# Substitutions in a minibinder against an Xre/MbcA/ParS-like antitoxin domain

A valine at the end of a helix, just ahead of a glycine-serine loop, marked the binding site on the target, an antitoxin Xre/MbcA/ParS-like toxin-binding domain-containing protein from Micrococcales. A 94-residue minibinder faced this site with two helices and their connecting loop.

Target sequence: MSMDAAIEAHARTTRLDDHEVARRLVNHLGATAVAVLAGSKDAKAPYRWMKATTPTASASERLRAAHRVWQMLADGENERTARAWFVGSNPVLGEQSPLLVLREGRCDEVLKAATAFLDGTWSA

Starting binder: MSKREQLRRRYRRLRRRLLRRKRRVVERLGLETDEPIAAAVLFNLRLHEAFERLKQEFERALASARSDEEAQRAFDDYRRRAERDLRRLKRQVR

Predicted starting complex, target first:
């Protein structure tokens, strides 16, 4: 993926409020995935974020990182690939799921892993 | 290298291998609709939590081991339990 696409994905995410970021992610990944990646113990929290509840700062950071990565992957490949990438094991992330790495707050590592995936720089 | 360090290296390699094996479970679920996605996400989360608990137990047992044999037993117990937990959680996935 080019630098311009990553810059554009970041800009698009920055223009959205937290409620809209949550709504889009729930539509793409489902509420369970969104709750897990944001670090919530409550599987219903994403529905509240979609409506009126403001997530915590750390949850907002994770949600926004997830949205940026989703845009990069969906634009660079397709939505099915983006979904599988979030849920599956990732060799750049030590065979962990990107969703769980986001849950740990390691947002920059997930962004770098997505860039590497799109650039085709994964080594055998 | 000490026995403890040898066993920590073996622990890290085993953990990575088991996480690769979980990949097949996720691939079989299909990720087109919310229900299989949730099942895969919860499987990954529950496995992670189980492995973290076993890691803590392993590190505690390794730290208190008074012989190389006790240290080896701590690793063997970790391996047995991790493989059992992986199989149990795989059976619970729809």

All structures were predicted, and each effect came from comparing computed interfaces rather than from measurement. Every round applied its substitutions to the current lead, the best binder up to that point.

## Round 1: p.Val41Ile

The substitution p.Val41Ile, in the binder's second helix, was predicted to weaken binding greatly. Valine had nestled among target Ala33, Val36, Val87 and Leu99; isoleucine kept these and reached target Thr32. However, binder Arg20 lost its salt bridge to target Glu95, and binder Lys22 its hydrogen bond to target Ser89, suggesting that the extra methyl group shifted the binder.

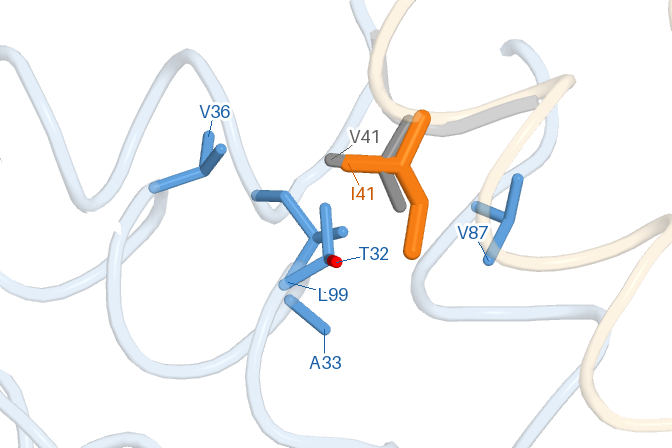
Binder p.Val41Ile, with the old side chain in gray, the new in orange, and target Thr32, Ala33, Val36, Val87 and Leu99 in blue. Each close-up shows one of several predicted models, with close polar atoms joined by dashes; a bond that most other predictions lack is treated as absent in the text.

## Round 2: p.Ile37Lys

With p.Ile37Lys, the design was predicted to bind far worse. This second-helix isoleucine had rested against target Arg83, whereas the variant could not be placed reliably. A positive charge beside that arginine was plausibly unfavorable.

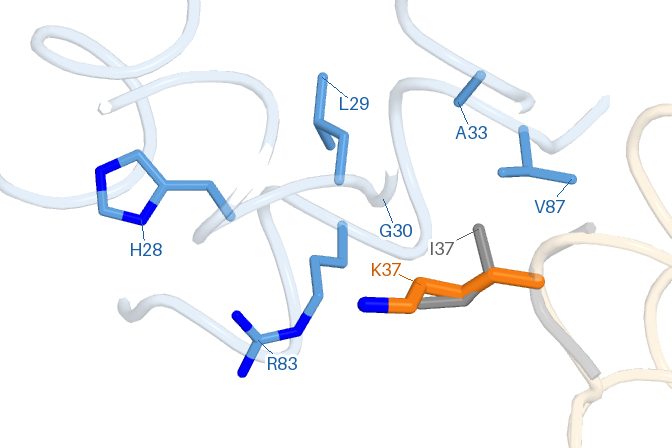
Binder p.Ile37Lys near target Leu29, Ala33, Arg83 and Val87.

## Round 3: p.Leu45Arg

Further along that helix, p.Leu45Arg was predicted to be highly deleterious. Leucine had lain against target Leu100 and Arg103, and no dependable binding arrangement emerged with arginine. A cation probably suited neither the hydrophobic neighbor nor the positive one.

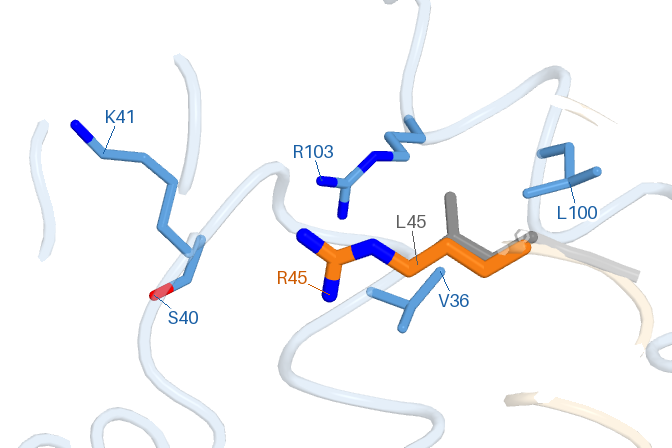
Binder p.Leu45Arg, laid onto the earlier pose, with target Val36, Leu100 and Arg103.

## Round 4: p.Glu32Asp

The loop substitution p.Glu32Asp made the modelled interaction weaker. Glutamate had formed a salt bridge with target Arg80, while aspartate, perhaps too short in this pose, found no stable partner. Binder Lys22 also lost its hydrogen bond to target Ser89.

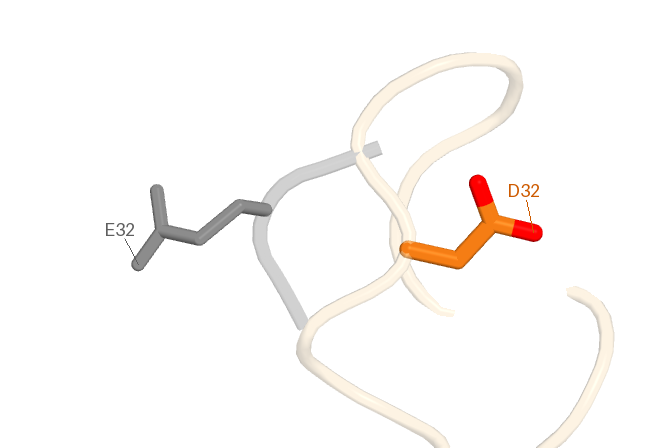
Binder p.Glu32Asp, with the old binder laid onto the new pose and no target residue close enough to draw.

## Round 5: p.Glu32Trp

At the same position, p.Glu32Trp was predicted to be harmful. Tryptophan leaned against target Arg80, but this packing apparently did not repay the loss of the salt bridge.

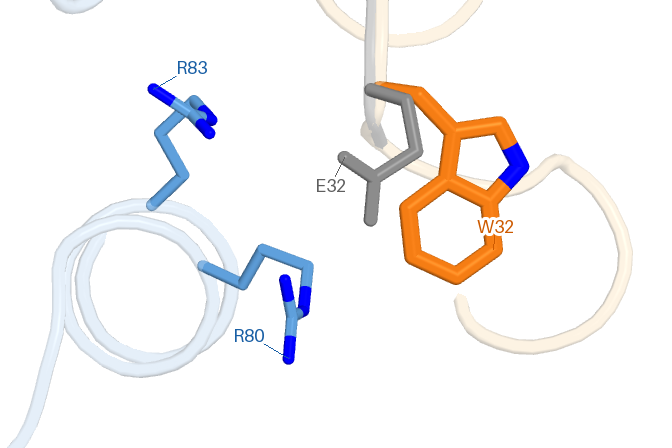
Binder p.Glu32Trp beside target Arg80 and Arg83.

## Round 6: p.Arg16Tyr

In the first helix, p.Arg16Tyr was predicted to weaken binding. Both side chains lay against target Glu95, and binder Arg23 gained contact with target Ser89. The contacts did not explain the decline, although losing a positive charge near the glutamate may have mattered.

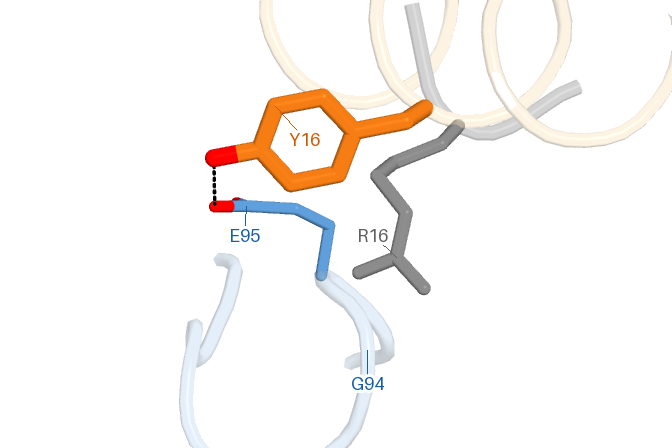
Binder p.Arg16Tyr beside target Gly94 and Glu95.

## Round 7: p.Arg23Asp/p.Glu32Asp

The variant p.Arg23Asp/p.Glu32Asp was predicted to bind better and became the current lead. In the binder's first helix, Arg23 had only grazed target Ser89, whereas Asp23 sat against it and hydrogen-bonded to its backbone and side chain. Binder Asp32 kept the salt bridge to target Arg80 this time. Binder Arg15 gained a hydrogen bond to the target Gly94 backbone, while binder Arg20 let go of target Glu95.

Because p.Glu32Asp alone had been unfavorable, the gain probably came from position 23, at least in this pairing.

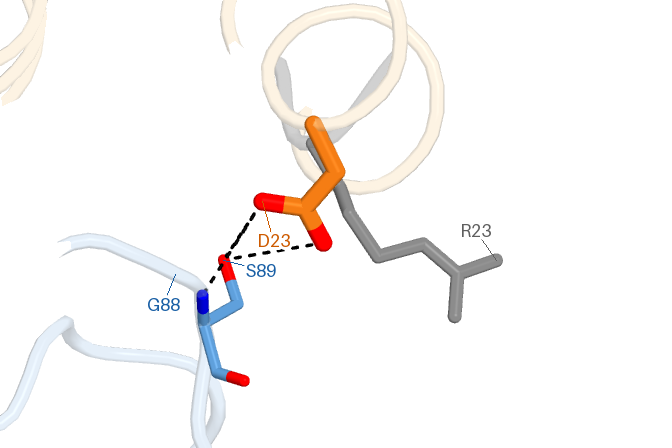
Binder p.Arg23Asp beside target Gly88 and Ser89.

## Round 8: p.Arg16Lys/p.Leu45Arg

Together, p.Arg16Lys/p.Leu45Arg were predicted to be very harmful. Binder Arg16 had no persistent contact in the current lead, while binder Leu45 touched target Val36, Leu100 and Arg103. The variant's placement was uncertain, and round 3 made the arginine at position 45 the likelier cause.

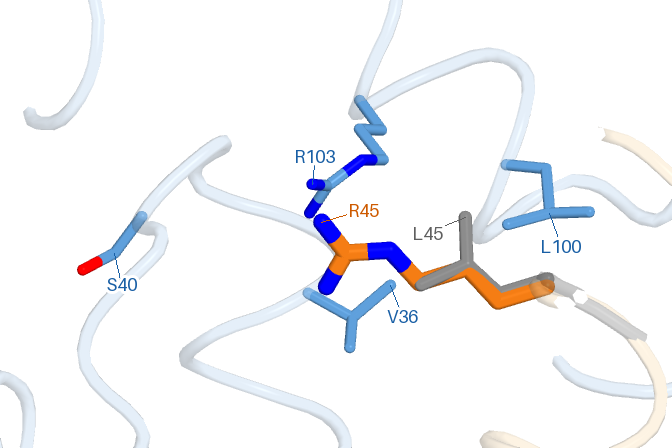
Binder p.Leu45Arg, laid onto the earlier pose, with target Val36, Ser40, Leu100 and Arg103.

## Round 9: p.Ile37Lys

Repeated on the current lead, p.Ile37Lys made the modelled interaction much weaker. Lysine gave up isoleucine's contact with target Arg83. Binder Leu31 also lost its backbone hydrogen bond to that arginine and its packing against target Ala84 and Val87, suggesting a disturbed loop. A new contact between binder Val41 and target Thr32 did not compensate.

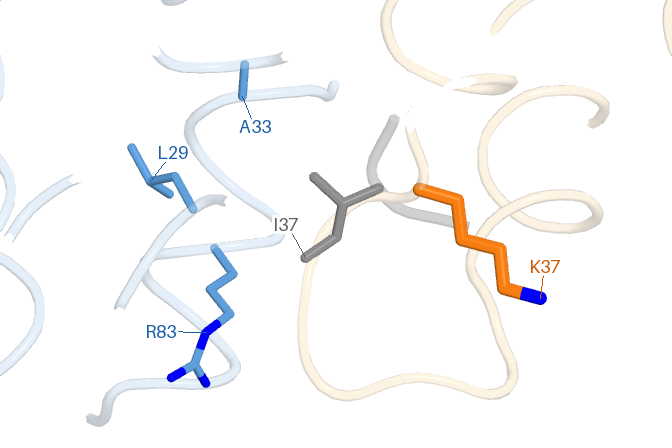
Binder p.Ile37Lys near target Leu29, Ala33 and Arg83.

## Round 10: p.Arg15Gln/p.Leu42Gln

The pair p.Arg15Gln/p.Leu42Gln was predicted to be deleterious. Binder Gln15 lacked arginine's hydrogen bond to the target Gly94 backbone. In the second helix, binder Gln42 touched target Thr32 as leucine had, but with a more polar side chain. Either change could have been responsible.

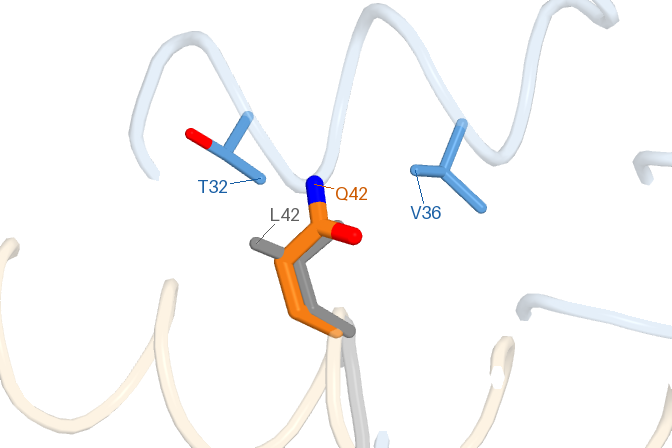
Binder p.Leu42Gln beside target Thr32 and Val36.

## Round 11: p.Asn44Ala

The second-helix substitution p.Asn44Ala was predicted to strengthen binding and was carried forward. Asparagine had hydrogen-bonded to the target Val87 backbone; alanine merely brushed target Val87 and Leu100. Binder Lys22 now bonded to that backbone and binder Asp23 met target Gly88, although binder Leu31 lost touch with target Val87. The smaller side chain may have let the first helix settle closer.

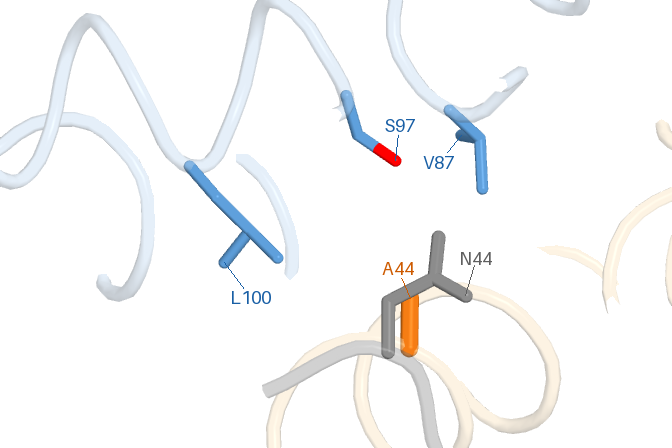
Binder p.Asn44Ala among target Val87, Ser97 and Leu100.

## Round 12: p.Val26Ile/p.Leu31Glu

A design carrying p.Val26Ile/p.Leu31Glu was predicted to bind worse. Binder position 26, in the first helix, still touched target Val87. Binder Glu31 formed a salt bridge with target Arg83 but lacked leucine's backbone hydrogen bond to it and its packing against target Ala84. The links from binder Lys22 to target Val87 and from binder Asp32 to target Arg80 also disappeared, and these losses seemingly outweighed the new charge pair.

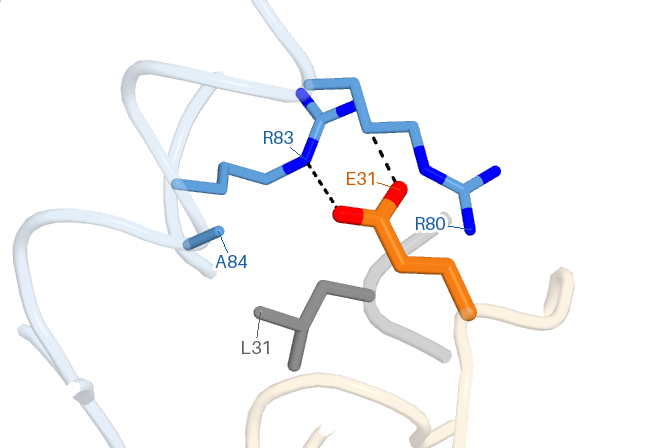
Binder p.Leu31Glu beside target Arg80, Arg83 and Ala84.

## Round 13: p.Asp32Lys

The charge reversal p.Asp32Lys was predicted to weaken binding sharply. The salt bridge to target Arg80 gave way to a glancing contact, consistent with repulsion. Binder Leu31 and Lys22 lost their hydrogen bonds to target Arg83 and Val87, respectively, and binder Asp23 left target Gly88.

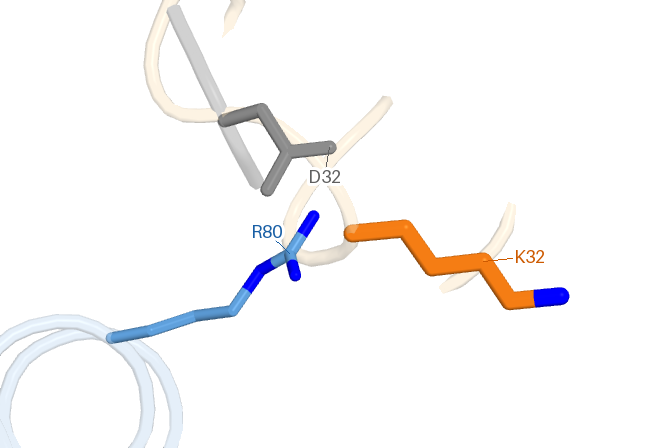
Binder p.Asp32Lys near target Arg80, with the old binder laid onto the new pose.

## Round 14: p.Asp23Tyr/p.Leu45Met

With p.Asp23Tyr/p.Leu45Met, the modelled interaction became far weaker. Binder Asp23 had engaged target Gly88 and Ser89, and binder Leu45 had covered target Val36, Leu100 and Arg103. The variant yielded no trustworthy pose. Tyrosine may have been too bulky for the target loop, but the two effects could not be separated.

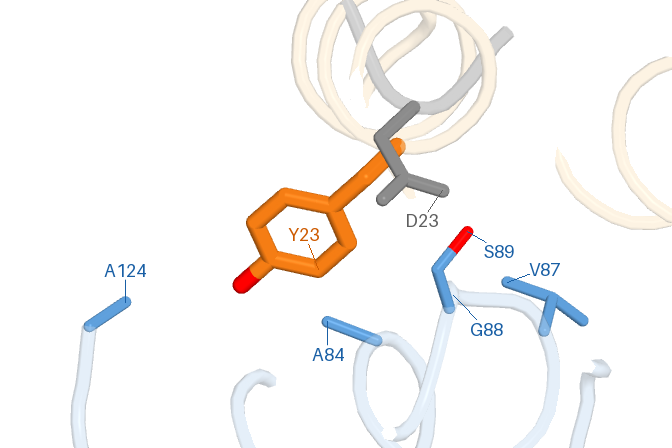
Binder p.Asp23Tyr near target Val87, Gly88 and Ser89.

## Round 15: p.Ser67Thr

The substitution p.Ser67Thr was predicted to be neutral and was not retained. Neither side chain made lasting contact with the target from this binder loop, which probably explained the indifference.

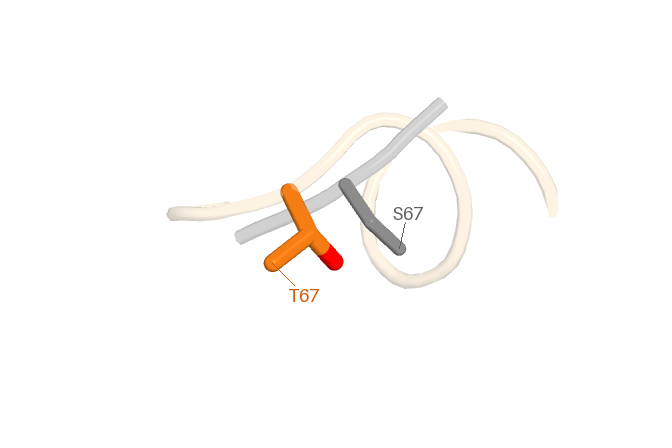
Binder p.Ser67Thr, with no target residue close enough to draw.

## Round 16: p.Asp23Arg/p.Ala38Leu

The combination p.Asp23Arg/p.Ala38Leu was predicted to be strongly deleterious. It replaced the aspartate bonded to target Ser89 and enlarged a second-helix alanine that had sat against target Thr32. With no reliable structure for the variant, lost hydrogen bonds and crowding both remained possible causes.

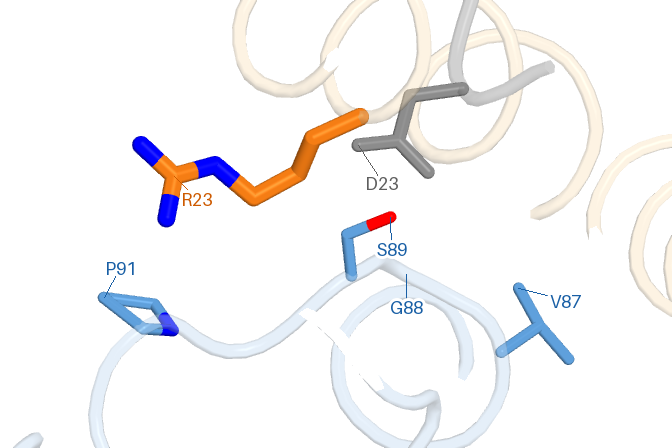
Binder p.Asp23Arg near target Val87, Gly88, Ser89 and Pro91.

## Round 17: p.Asp23Ser

On its own, p.Asp23Ser was predicted to be harmless, leaving the current lead in place. Of aspartate's contacts, serine kept only the hydrogen bond to the target Ser89 backbone. Binder Arg15 and Lys22 lost hydrogen bonds, while binder Arg20, Lys22 and Val41 gained packing against target Glu95, Ser89 and Thr32, respectively. A small hydrogen-bonding side chain thus seemed sufficient here, even without a charge.

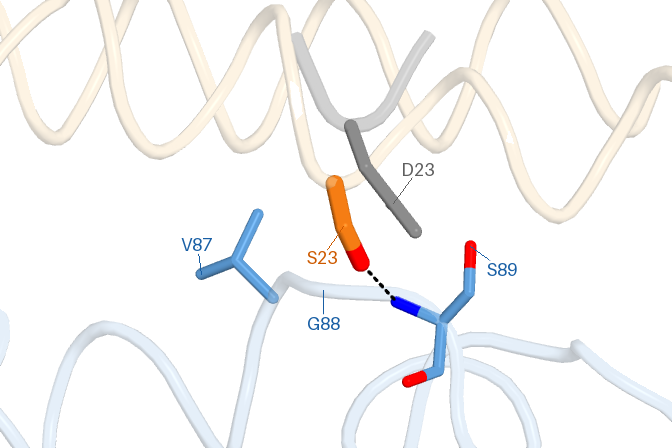
Binder p.Asp23Ser beside target Val87, Gly88 and Ser89.

## Round 18: p.Val41Ile

Tried on the current lead, p.Val41Ile was again predicted to be very harmful. Isoleucine added target Thr32 and Val87 to valine's contacts with target Ala33, Val36 and Leu99. No lost contact accounted for the result, but a pocket already filled by valine would fit both attempts.

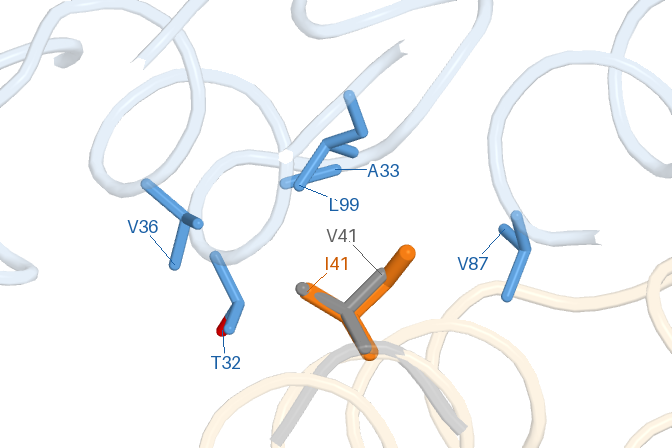
Binder p.Val41Ile among target Thr32, Ala33, Val36, Val87 and Leu99.

## Round 19: p.Lys22Asn/p.Asp32Asn

The variant p.Lys22Asn/p.Asp32Asn was predicted to bind much worse. Binder Lys22 had hydrogen-bonded to target Val87, Ser89 and Ser97, and binder Asp32 had paired with target Arg80. Neither asparagine held a partner, presumably for lack of reach in one case and charge in the other. Binder Leu31 and Asp23 also withdrew from target Arg83 and Gly88, respectively, and a new hydrogen bond from binder His48 to target Glu104 did not make up the difference.

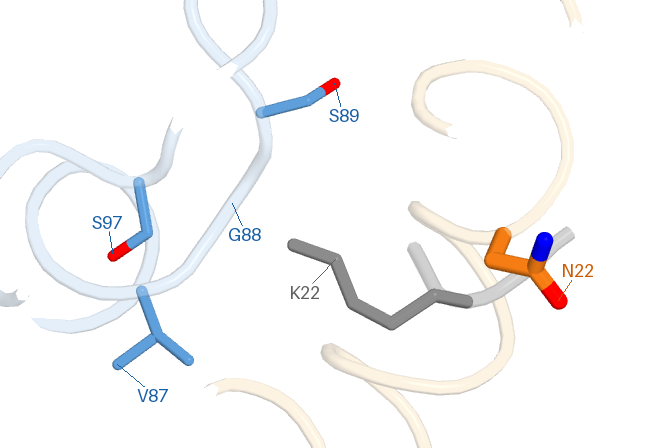
Binder p.Lys22Asn near target Val87, Gly88, Ser89 and Ser97.

## The design with p.Arg23Asp/p.Glu32Asp/p.Asn44Ala

The best design overall came from round 11, carried p.Arg23Asp/p.Glu32Asp/p.Asn44Ala, and was predicted to bind far better than the starting binder, with a confidently modelled interface.

Final binder: MSKREQLRRRYRRLRRRLLRRKDRVVERLGLDTDEPIAAAVLFALRLHEAFERLKQEFERALASARSDEEAQRAFDDYRRRAERDLRRLKRQVR

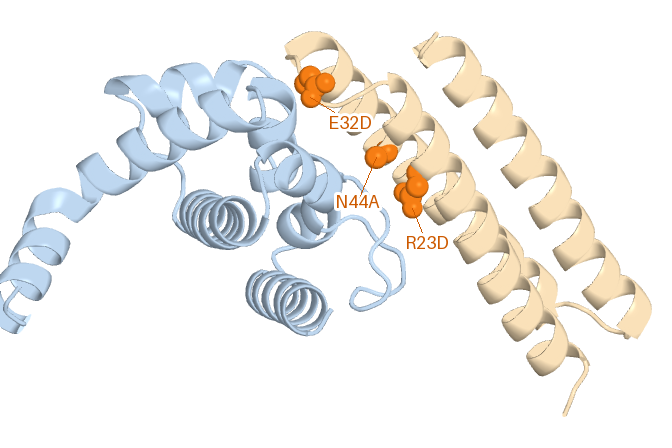
The whole final complex, with the target in pale blue, the binder in pale orange and side chains differing from the start as orange spheres.

On the binder's second helix, the predictions favored closely fitted hydrophobic residues: Ile37 against target Arg83, Val41 among target Ala33, Val36 and Leu99, and Leu45 against target Leu100 and Arg103. Alanine was preferred to asparagine at binder position 44. Binder Ala38 and Leu42 covered target Thr32, although neither was varied alone.

Around this core, the predictions favored a small hydrogen-bonding residue, aspartate or serine, at binder position 23 facing target Ser89, and an acidic residue at position 32 able to reach target Arg80. With less direct support, they favored keeping binder Lys22 for its hydrogen bonds, binder Leu31 beside target Arg83 and Ala84, and binder Arg15 and Arg16 near target Gly94 and Glu95. They argued most clearly against positive charges at binder positions 32, 37 and 45, each facing a target arginine, and against enlarging binder Val41 even to isoleucine.